The target was a bacterial thioredoxin family protein: MSPRSASRNTAPTGSQPAGERPPPIEVLWWEGCPSTERLLPVLRELLDELGLDFEATVRLREVKSDAEAEREKFAGSPTIRVRGREFQESGGPYRLTCRLYRLPDGRPSPLPDRDELKEFIAAELGASTSPHSNGGDDP

The starting binder was a nanobody, numbered sequentially along its chain: QVQLVESGGGLVQAGGSLRLSCAASGIIFEDNVMAWYRQDPGKQRALVARITDKGSTDYDDSVKGRFTISRDNAKNTVHLQMNSLKPEDTAVYYCNAFDGYVNVEYWGQGTQVTVSS

Here is the predicted structure of the unmutated complex.
Amino acid sequence: MSPRSASRNTAPTGSQPAGERPPPIEVLWWEGCPSTERLLPVLRELLDELGLDFEATVRLREVKSDAEAEREKFAGSPTIRVRGREFQESGGPYRLTCRLYRLPDGRPSPLPDRDELKEFIAAELGASTSPHSNGGDDP
Amino acid sequence: QVQLVESGGGLVQAGGSLRLSCAASGIIFEDNVMAWYRQDPGKQRALVARITDKGSTDYDDSVKGRFTISRDNAKNTVHLQMNSLKPEDTAVYYCNAFDGYVNVEYWGQGTQVTVSS
């Protein structure tokens, strides 16, 4: 199995100062919930469709205690944040658990709706690269 | 039918030790996160210790260094070794199982632990 070497070179263009390197997408997870294993393949596909490199775009952050869950406002695994904005913010309670997402038809699911997540990611990341887009979106 | 049956509670002098056991049936034990909670009368249950299906542990600060959680997947049991007991540890102790595949929690009936000063 080939190793990943995405970090071999320095940043190719427009590197931010050292203090401005937030991960574009953070996935917070807890070892006691299997849902993140199921999310990751879906997230890879979405990022491929958006032309984004998974290893450069996604950071996994393990949450290991209820105290940490409270500090991070972690309402359950997985929690997905794009540039600090949480997809489908639940508002708590914050503790080590699995979370549920609401699908477009109202049903609960351990994973986000694929299309809603893709649209959220595109909106939060794509606005910074569209100098002449119709509608002028810049969230 | 899921059953979690606690044993090993009782009365003990301060500074003493107890070992709680929880026997589980009706669950896929190796898929469950197991935990011990305790409850004073009129209060909500509070986490004491947790052990994941992969063996990672988490403890309330008040019991770190004194209590140890362990699991035996071959026997479908979880244990809480409680050392250096204090009167403040007096509570009903509950076994808890969390199945993250179906997002369901299960609870035992509880066992009384009383620590005399």
């Amino acid at each position: 199995m080939s190793p990943r070497s995405a970090s071999r070179n320095t940043a190719p263009t427009g590197s931010q100062p050292a203090g401005e390197r937030p991960p574009p997408i953070e996935v917070l997870w807890w070892e006691g919930c299997p849902s993140t294993e199921r999310l990751l393949p879906v997230l890879r596909e979405l990022l491929d469709e958006l032309g984004l490199d998974f290893e450069a775009t996604v950071r996994l952050r393990e949450v290991k205690s209820d105290a940490e869950a409270e500090r991070e406002k972690f309402a359950g695994s997985p929690t997905i944040r794009v540039r600090g904005r949480e997809f489908q913010e639940s508002g708590g309670p914050y503790r080590l658990t699995c979370r549920l997402y609401r699908l477009p038809d109202g049903r609960p699911s351990p994973l986000p709706d694929r299309d809603e997540l893709k649209e959220f990611i595109a909106a939060e990341l794509g606005a910074s690269t569209s100098p002449h887009s119709n509608g002028g979106d810049d969230p | 039918q899921v059953q979690l049956v606690e044993s090993g509670g009782g009365l003990v002098q301060a500074g003493g030790s107890l070992r709680l056991s929880c026997a589980a049936s009706g669950i896929i034990f190796e898929d469950n996160v197991m935990a011990w909670y305790r409850q004073d009368p009129g209060k909500q249950r509070a986490l004491v210790a947790r052990i994941t299906d992969k063996g990672s542990t988490d403890y309330d600060d008040s019991v770190k260094g004194r209590f140890t959680i362990s699991r035996d997947n071959a026997k479908n049991t979880v244990h809480l070794q409680m050392n250096s007991l204090k009167p403040e540890d007096t509570a009903v102790y509950y076994c808890n199982a969390f199945d993250g595949y179906v997002n369901v929690e299960y609870w035992g009936q509880g066992t009384q632990v009383t620590v005399s000063s």

All structures and binding changes here were computed by a predictive model, and none was measured.

## Variant 1

The K54R, S56Q, N103M variant was predicted to engage the target far less strongly than the running best, our starting design. In the binder's CDR2, K54 had packed against target E31 and S56 had hydrogen-bonded to it, while N103 in CDR3 only grazed the target. Longer side chains may have crowded E31, but the model found no reliable pose in which to check.

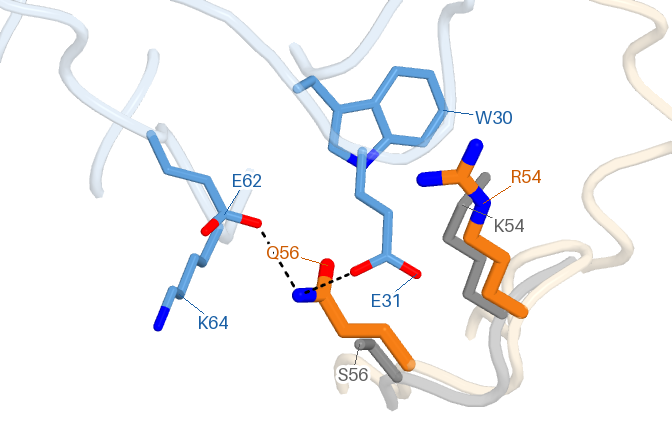
S56Q and K54R near target W30, E31, E62 and K64, with old side chains gray, new ones orange and target residues blue. Throughout, dashed lines are the polar contacts of just the one model drawn; the text follows the consensus of the predictions, so the two can differ.

## Variant 2

With T52D, S56G, F98L and G100R, predicted binding deteriorated sharply, and the placement was again uncertain. Binder T52 and S56 had both offered hydroxyls to target E31. Glycine removed one, and aspartate replaced the other with a charge likely to repel the glutamate. In CDR3, the edits also shrank a ring lying against target W30 and C98 and put a long arginine where glycine had skirted the surface.

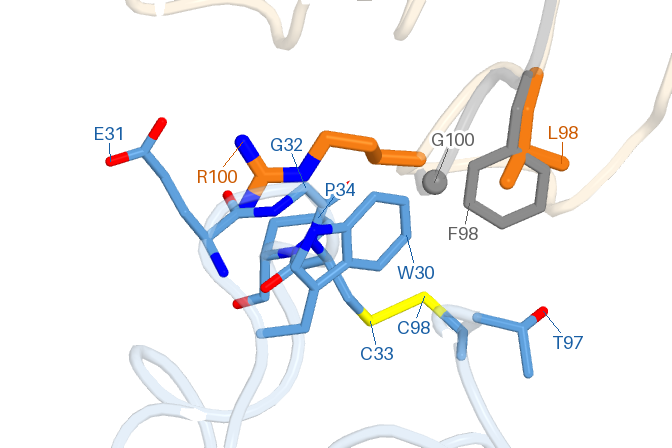
F98L and G100R overlaid on the earlier pose, near target W30, G32, P34 and C98.

## Variant 3

With K54G, D58Y and N103H included, the binder was expected to underperform the running best badly. It docked differently, with its new Y58 against target W30 and E31, whereas D58 had touched target S65. Binder position 54 lost E31, and H103 lay against target S90 and R99. These new contacts apparently did not make up for the original arrangement.

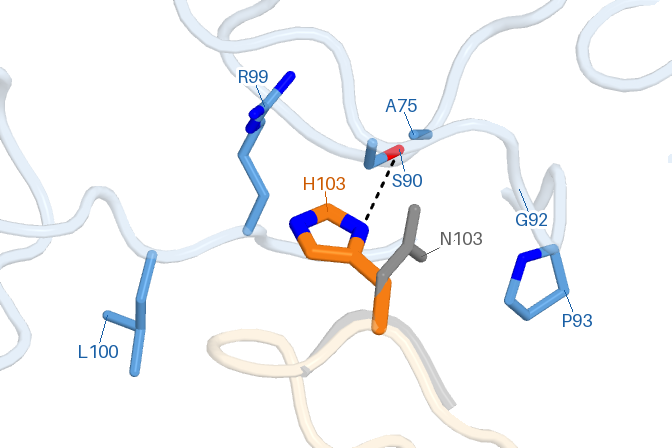
N103H near target S90, R99 and L100, with the old binder laid onto the new pose.

## Variant 4

The modelled interaction between the target and the V33N, D58G, N103H variant was essentially unaffected, so we kept the starting design. In CDR1, N33 preserved valine's packing on target W30 and G32 and added a hydrogen bond to the G32 backbone. Binder H103 settled against target C98 and P110, but G58 gave up the contact with target S65. Gains and losses may have cancelled.

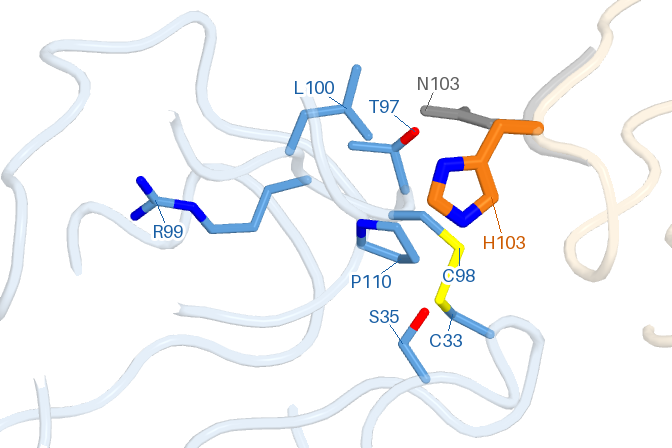
N103H beside target C98, R99, L100 and P110.

## Variant 5

The V33N, F98L, N103H variant was predicted to engage the target more strongly, and it became the running best. The pose shifted. Binder N33 again bonded to the target's G32 backbone, and L98 reached target T97 as well as W30 and C98. Binder H103 now hydrogen-bonded to target S35 and the R99 backbone, amid packing on C98, L100 and P110. Binder T52 gained packing on target E31, while D58 left target S65.

Perhaps the smaller leucine let CDR3 seat more closely. However, this variant also differed from the previous one in retaining D58, so we could not credit leucine alone.

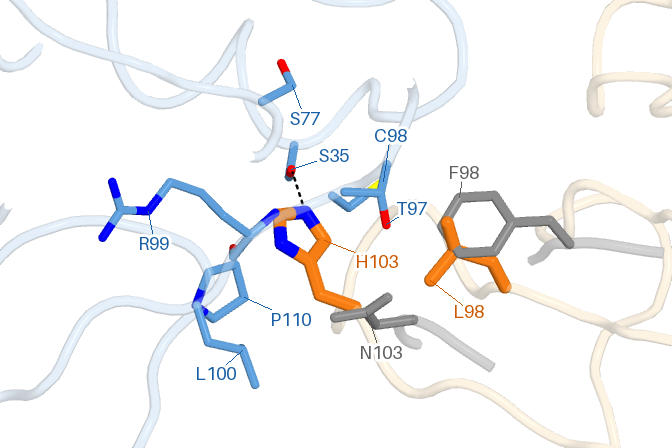
N103H and F98L near target S35, T97, C98, R99 and P110.

## Variant 6

For N33F, S56N and Y101L, computed binding fell far below the running best, with no dependable pose. Binder N33 had bonded to the target's G32 backbone, which a phenylalanine side chain cannot do. The other edits replaced a hydroxyl serving target E31 and a ring resting on target P34. Any of these could have mattered.

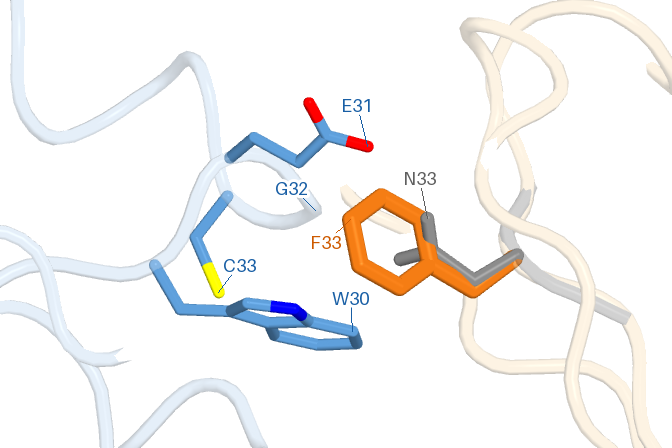
N33F overlaid on the earlier pose, beside target W30, E31, G32 and C33.

## Variant 7

Carrying N33S, D53I and L98F, the binder was expected to trail the running best by a wide margin. Its shorter S33 kept target W30 but lost G32, its F98 lost target T97, and I53 only brushed target E31. Binder H103 also let go of target S35. A new salt bridge from binder K54 to target E37 was apparently poor compensation.

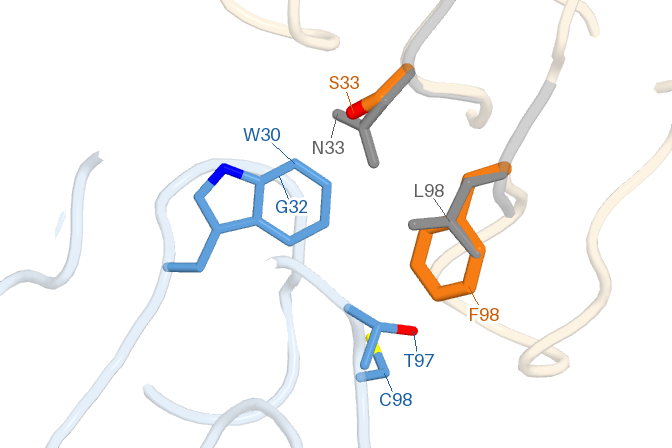
L98F and N33S near target W30, G32, T97 and C98, with the old binder laid onto the new pose.

## Variant 8

The predicted interaction benefited from D53H alone, and we carried it forward. In CDR2, the aspartate had hovered near target E31, G32 and P34 with little contact. Histidine packed against G32 and P34 and hydrogen-bonded to the E31 backbone. It probably helped by filling that space, and perhaps by removing a negative charge near the glutamate.

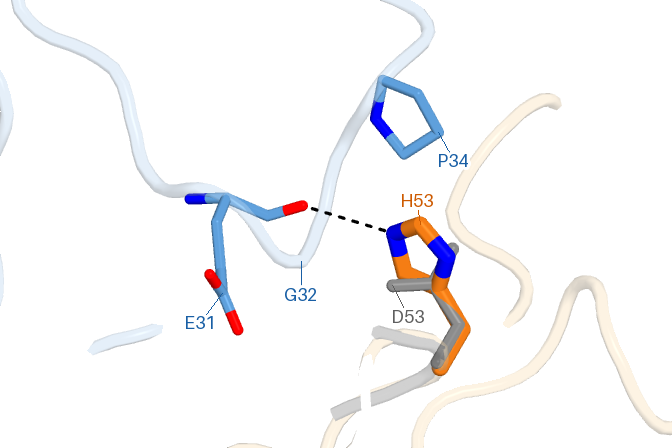
D53H beside target E31, G32 and P34.

## Variant 9

The H53L, D58N, Y101F, H103N variant engaged the target more strongly in the model, and it took over as the running best. Binder L53 kept only the packing on target P34, so histidine's hydrogen bond was evidently dispensable here. Binder D58 had sat close to target D66, and neutral asparagine removed that likely repulsion.

In CDR3, F101 stayed on target P34, and its backbone bonded to target R38. The restored N103 kept histidine's hydrogen bonds to target S35 and the R99 backbone. Elsewhere, binder K54 packed on target E31, and binder E105 formed a salt bridge with target R95. The edits arrived together, so their individual shares remained unknown.

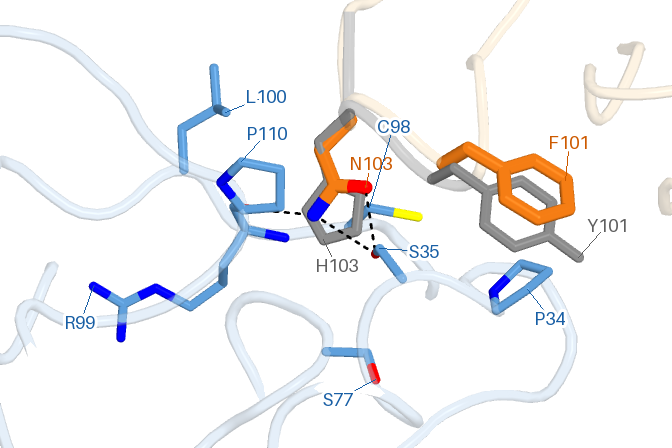
H103N and Y101F near target P34, S35, C98, R99 and P110.

## Variant 10

With D99M alone, predicted binding deteriorated steeply against the running best. Binder D99 had made no lasting contact with the target, and methionine merely grazed target C98. Yet its neighbors changed: binder L98 lost target C98, and binder G100 lost its backbone-to-backbone hydrogen bond with target S35. The aspartate may therefore have supported the shape of CDR3. New contacts, including binder K54 with target E37, did not rescue the variant.

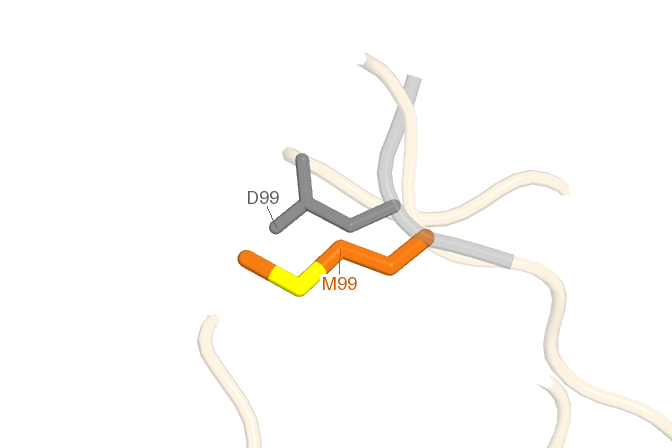
D99M, with no target residue close enough to be drawn.

## Variant 11

Given R50F, T52H, S56R and G100I, the binder was expected to fall well short of the running best, and it could not be placed with confidence. Binder R50 had packed on target W30 and L96 and formed a salt bridge with target D66, which phenylalanine cannot do. Both hydroxyls serving target E31 were gone too. Binder G100 had bonded to target S35 through its backbone, a close approach that branched isoleucine might obstruct.

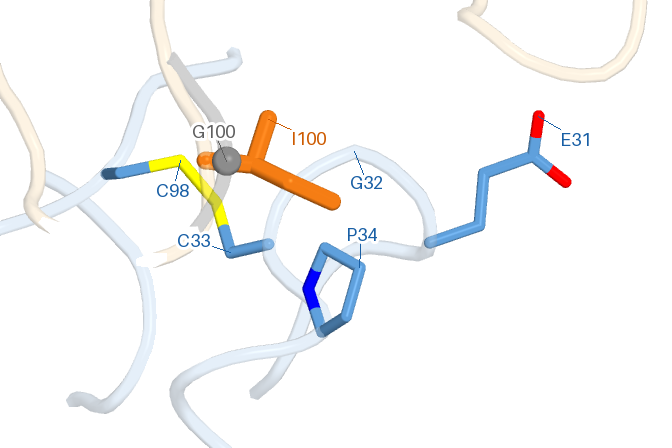
G100I overlaid on the earlier pose, near target G32, C33, P34 and C98.

## Variant 12

The computed interaction suffered heavily with N58G, L98F, F101Y and N103H. The pose shifted, and binder G58 had no stable contact. Binder F98 again missed target T97, Y101 lacked the backbone bond to target R38, and H103 made neither of asparagine's hydrogen bonds. Binder G100 lost target S35, and binder E105 lost target R95, although K54 again paired with target E37. Histidine had fitted well beside L98 earlier, so the larger ring at binder position 98 was a plausible, unproven cause.

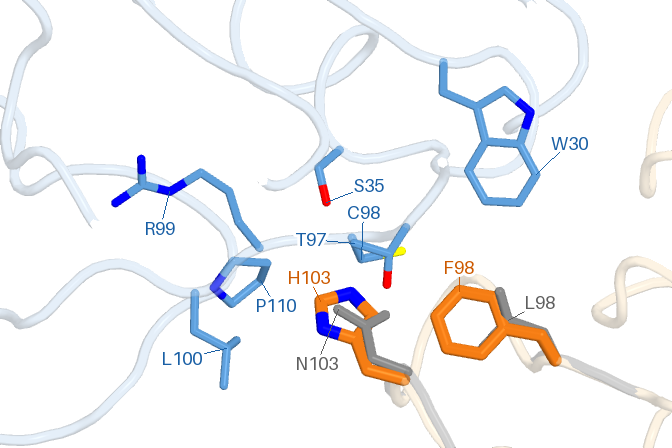
N103H and L98F near target W30, S35, T97 and C98, with the old binder laid onto the new pose.

## Variant 13

The R50H, T52W, N58P, N103H variant was predicted to engage the target far more weakly than the running best. No trustworthy pose emerged, so we could reason only from the earlier contacts. Histidine at binder position 50 was probably too short, and too weakly charged, to replace the salt bridge to target D66. Tryptophan put bulk where a small threonine had fitted against target W30 and E31, and proline may have strained the binder's backbone.

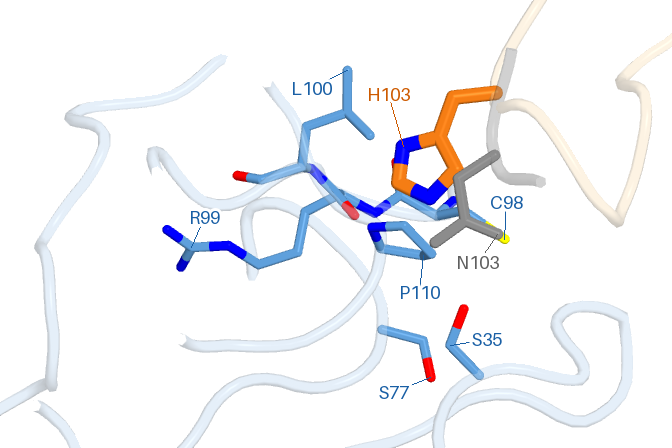
N103H near target S35, C98, R99, L100 and P110.

## Variant 14

With F101Y alone, predicted binding held steady, and the running best stayed in place. Either ring packed on target P34. The backbone bond to target R38 disappeared, while hydrogen bonds appeared from binder Y37 to target R95 and from binder R50 and N58 to the target's L96 and K64 backbones, respectively. The extra hydroxyl seemed to matter little, suggesting that Y101F had not driven the gain in variant 9.

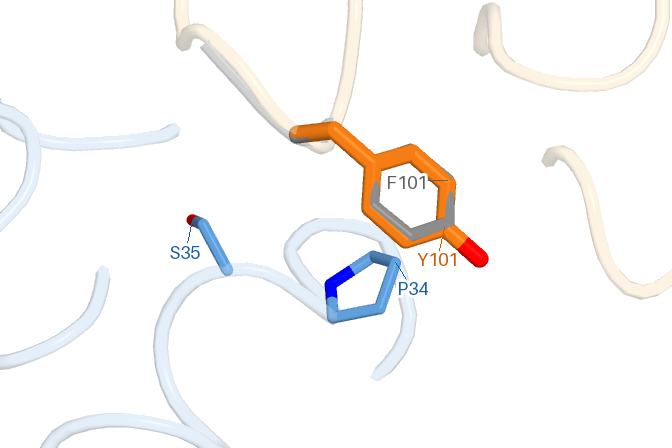
F101Y beside target P34 and S35.

## Variant 15

With N58S, G100D and N103Y included, the binder was expected to underperform the running best severely, and its pose was unresolved. Binder N58 had made only glancing contacts, but G100 and N103 had both hydrogen-bonded to target S35. A charged side chain in place of glycine, or a large ring in place of asparagine, could have disrupted that fit.

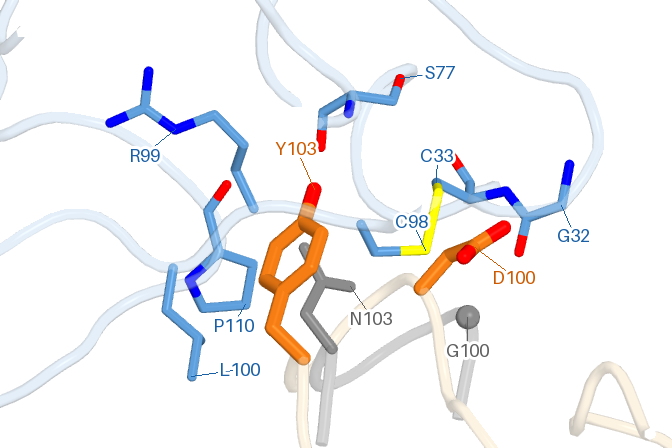
N103Y and G100D overlaid on the earlier pose, near target C98, R99, L100 and P110.

## The resulting design

The best design overall was variant 9: QVQLVESGGGLVQAGGSLRLSCAASGIIFEDNNMAWYRQDPGKQRALVARITLKGSTNYDDSVKGRFTISRDNAKNTVHLQMNSLKPEDTAVYYCNALDGFVNVEYWGQGTQVTVSS

It differed from the start by V33N, D53L, D58N, F98L and Y101F. Its predicted binding was far better, and the model was confident of the interface.

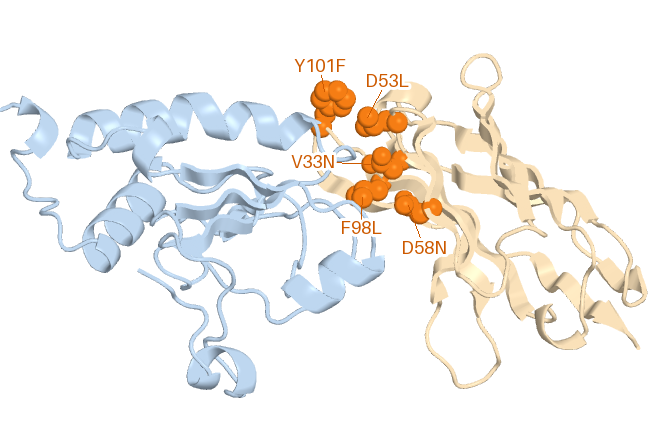
The whole final complex, with the target pale blue, the binder pale orange and side chains that differ from the start as orange spheres.

## What the target wanted

Around target W30 to G32, the predictions favored small polar side chains: asparagine at binder position 33 for the G32 backbone, and hydroxyls at 52 and 56 for E31, with K54 packed alongside. Binder R50 supplied a long, positive partner for target D66, and a neutral N58 avoided a like charge there. Target P34 suited histidine or leucine at binder position 53 and either phenylalanine or tyrosine at 101.

In CDR3, the favored designs had leucine at 98 against target W30, T97 and C98, and glycine at 100 close to target S35. Asparagine or histidine at 103 bonded to target S35 and the R99 backbone, while binder E105 paired with target R95.

The predictions argued against methionine in place of binder D99, even though that aspartate made no steady target contact. They also cautioned against restoring F98 or replacing R50, T52, S56 or G100 in the binder, although those warnings all came from variants with several edits at once.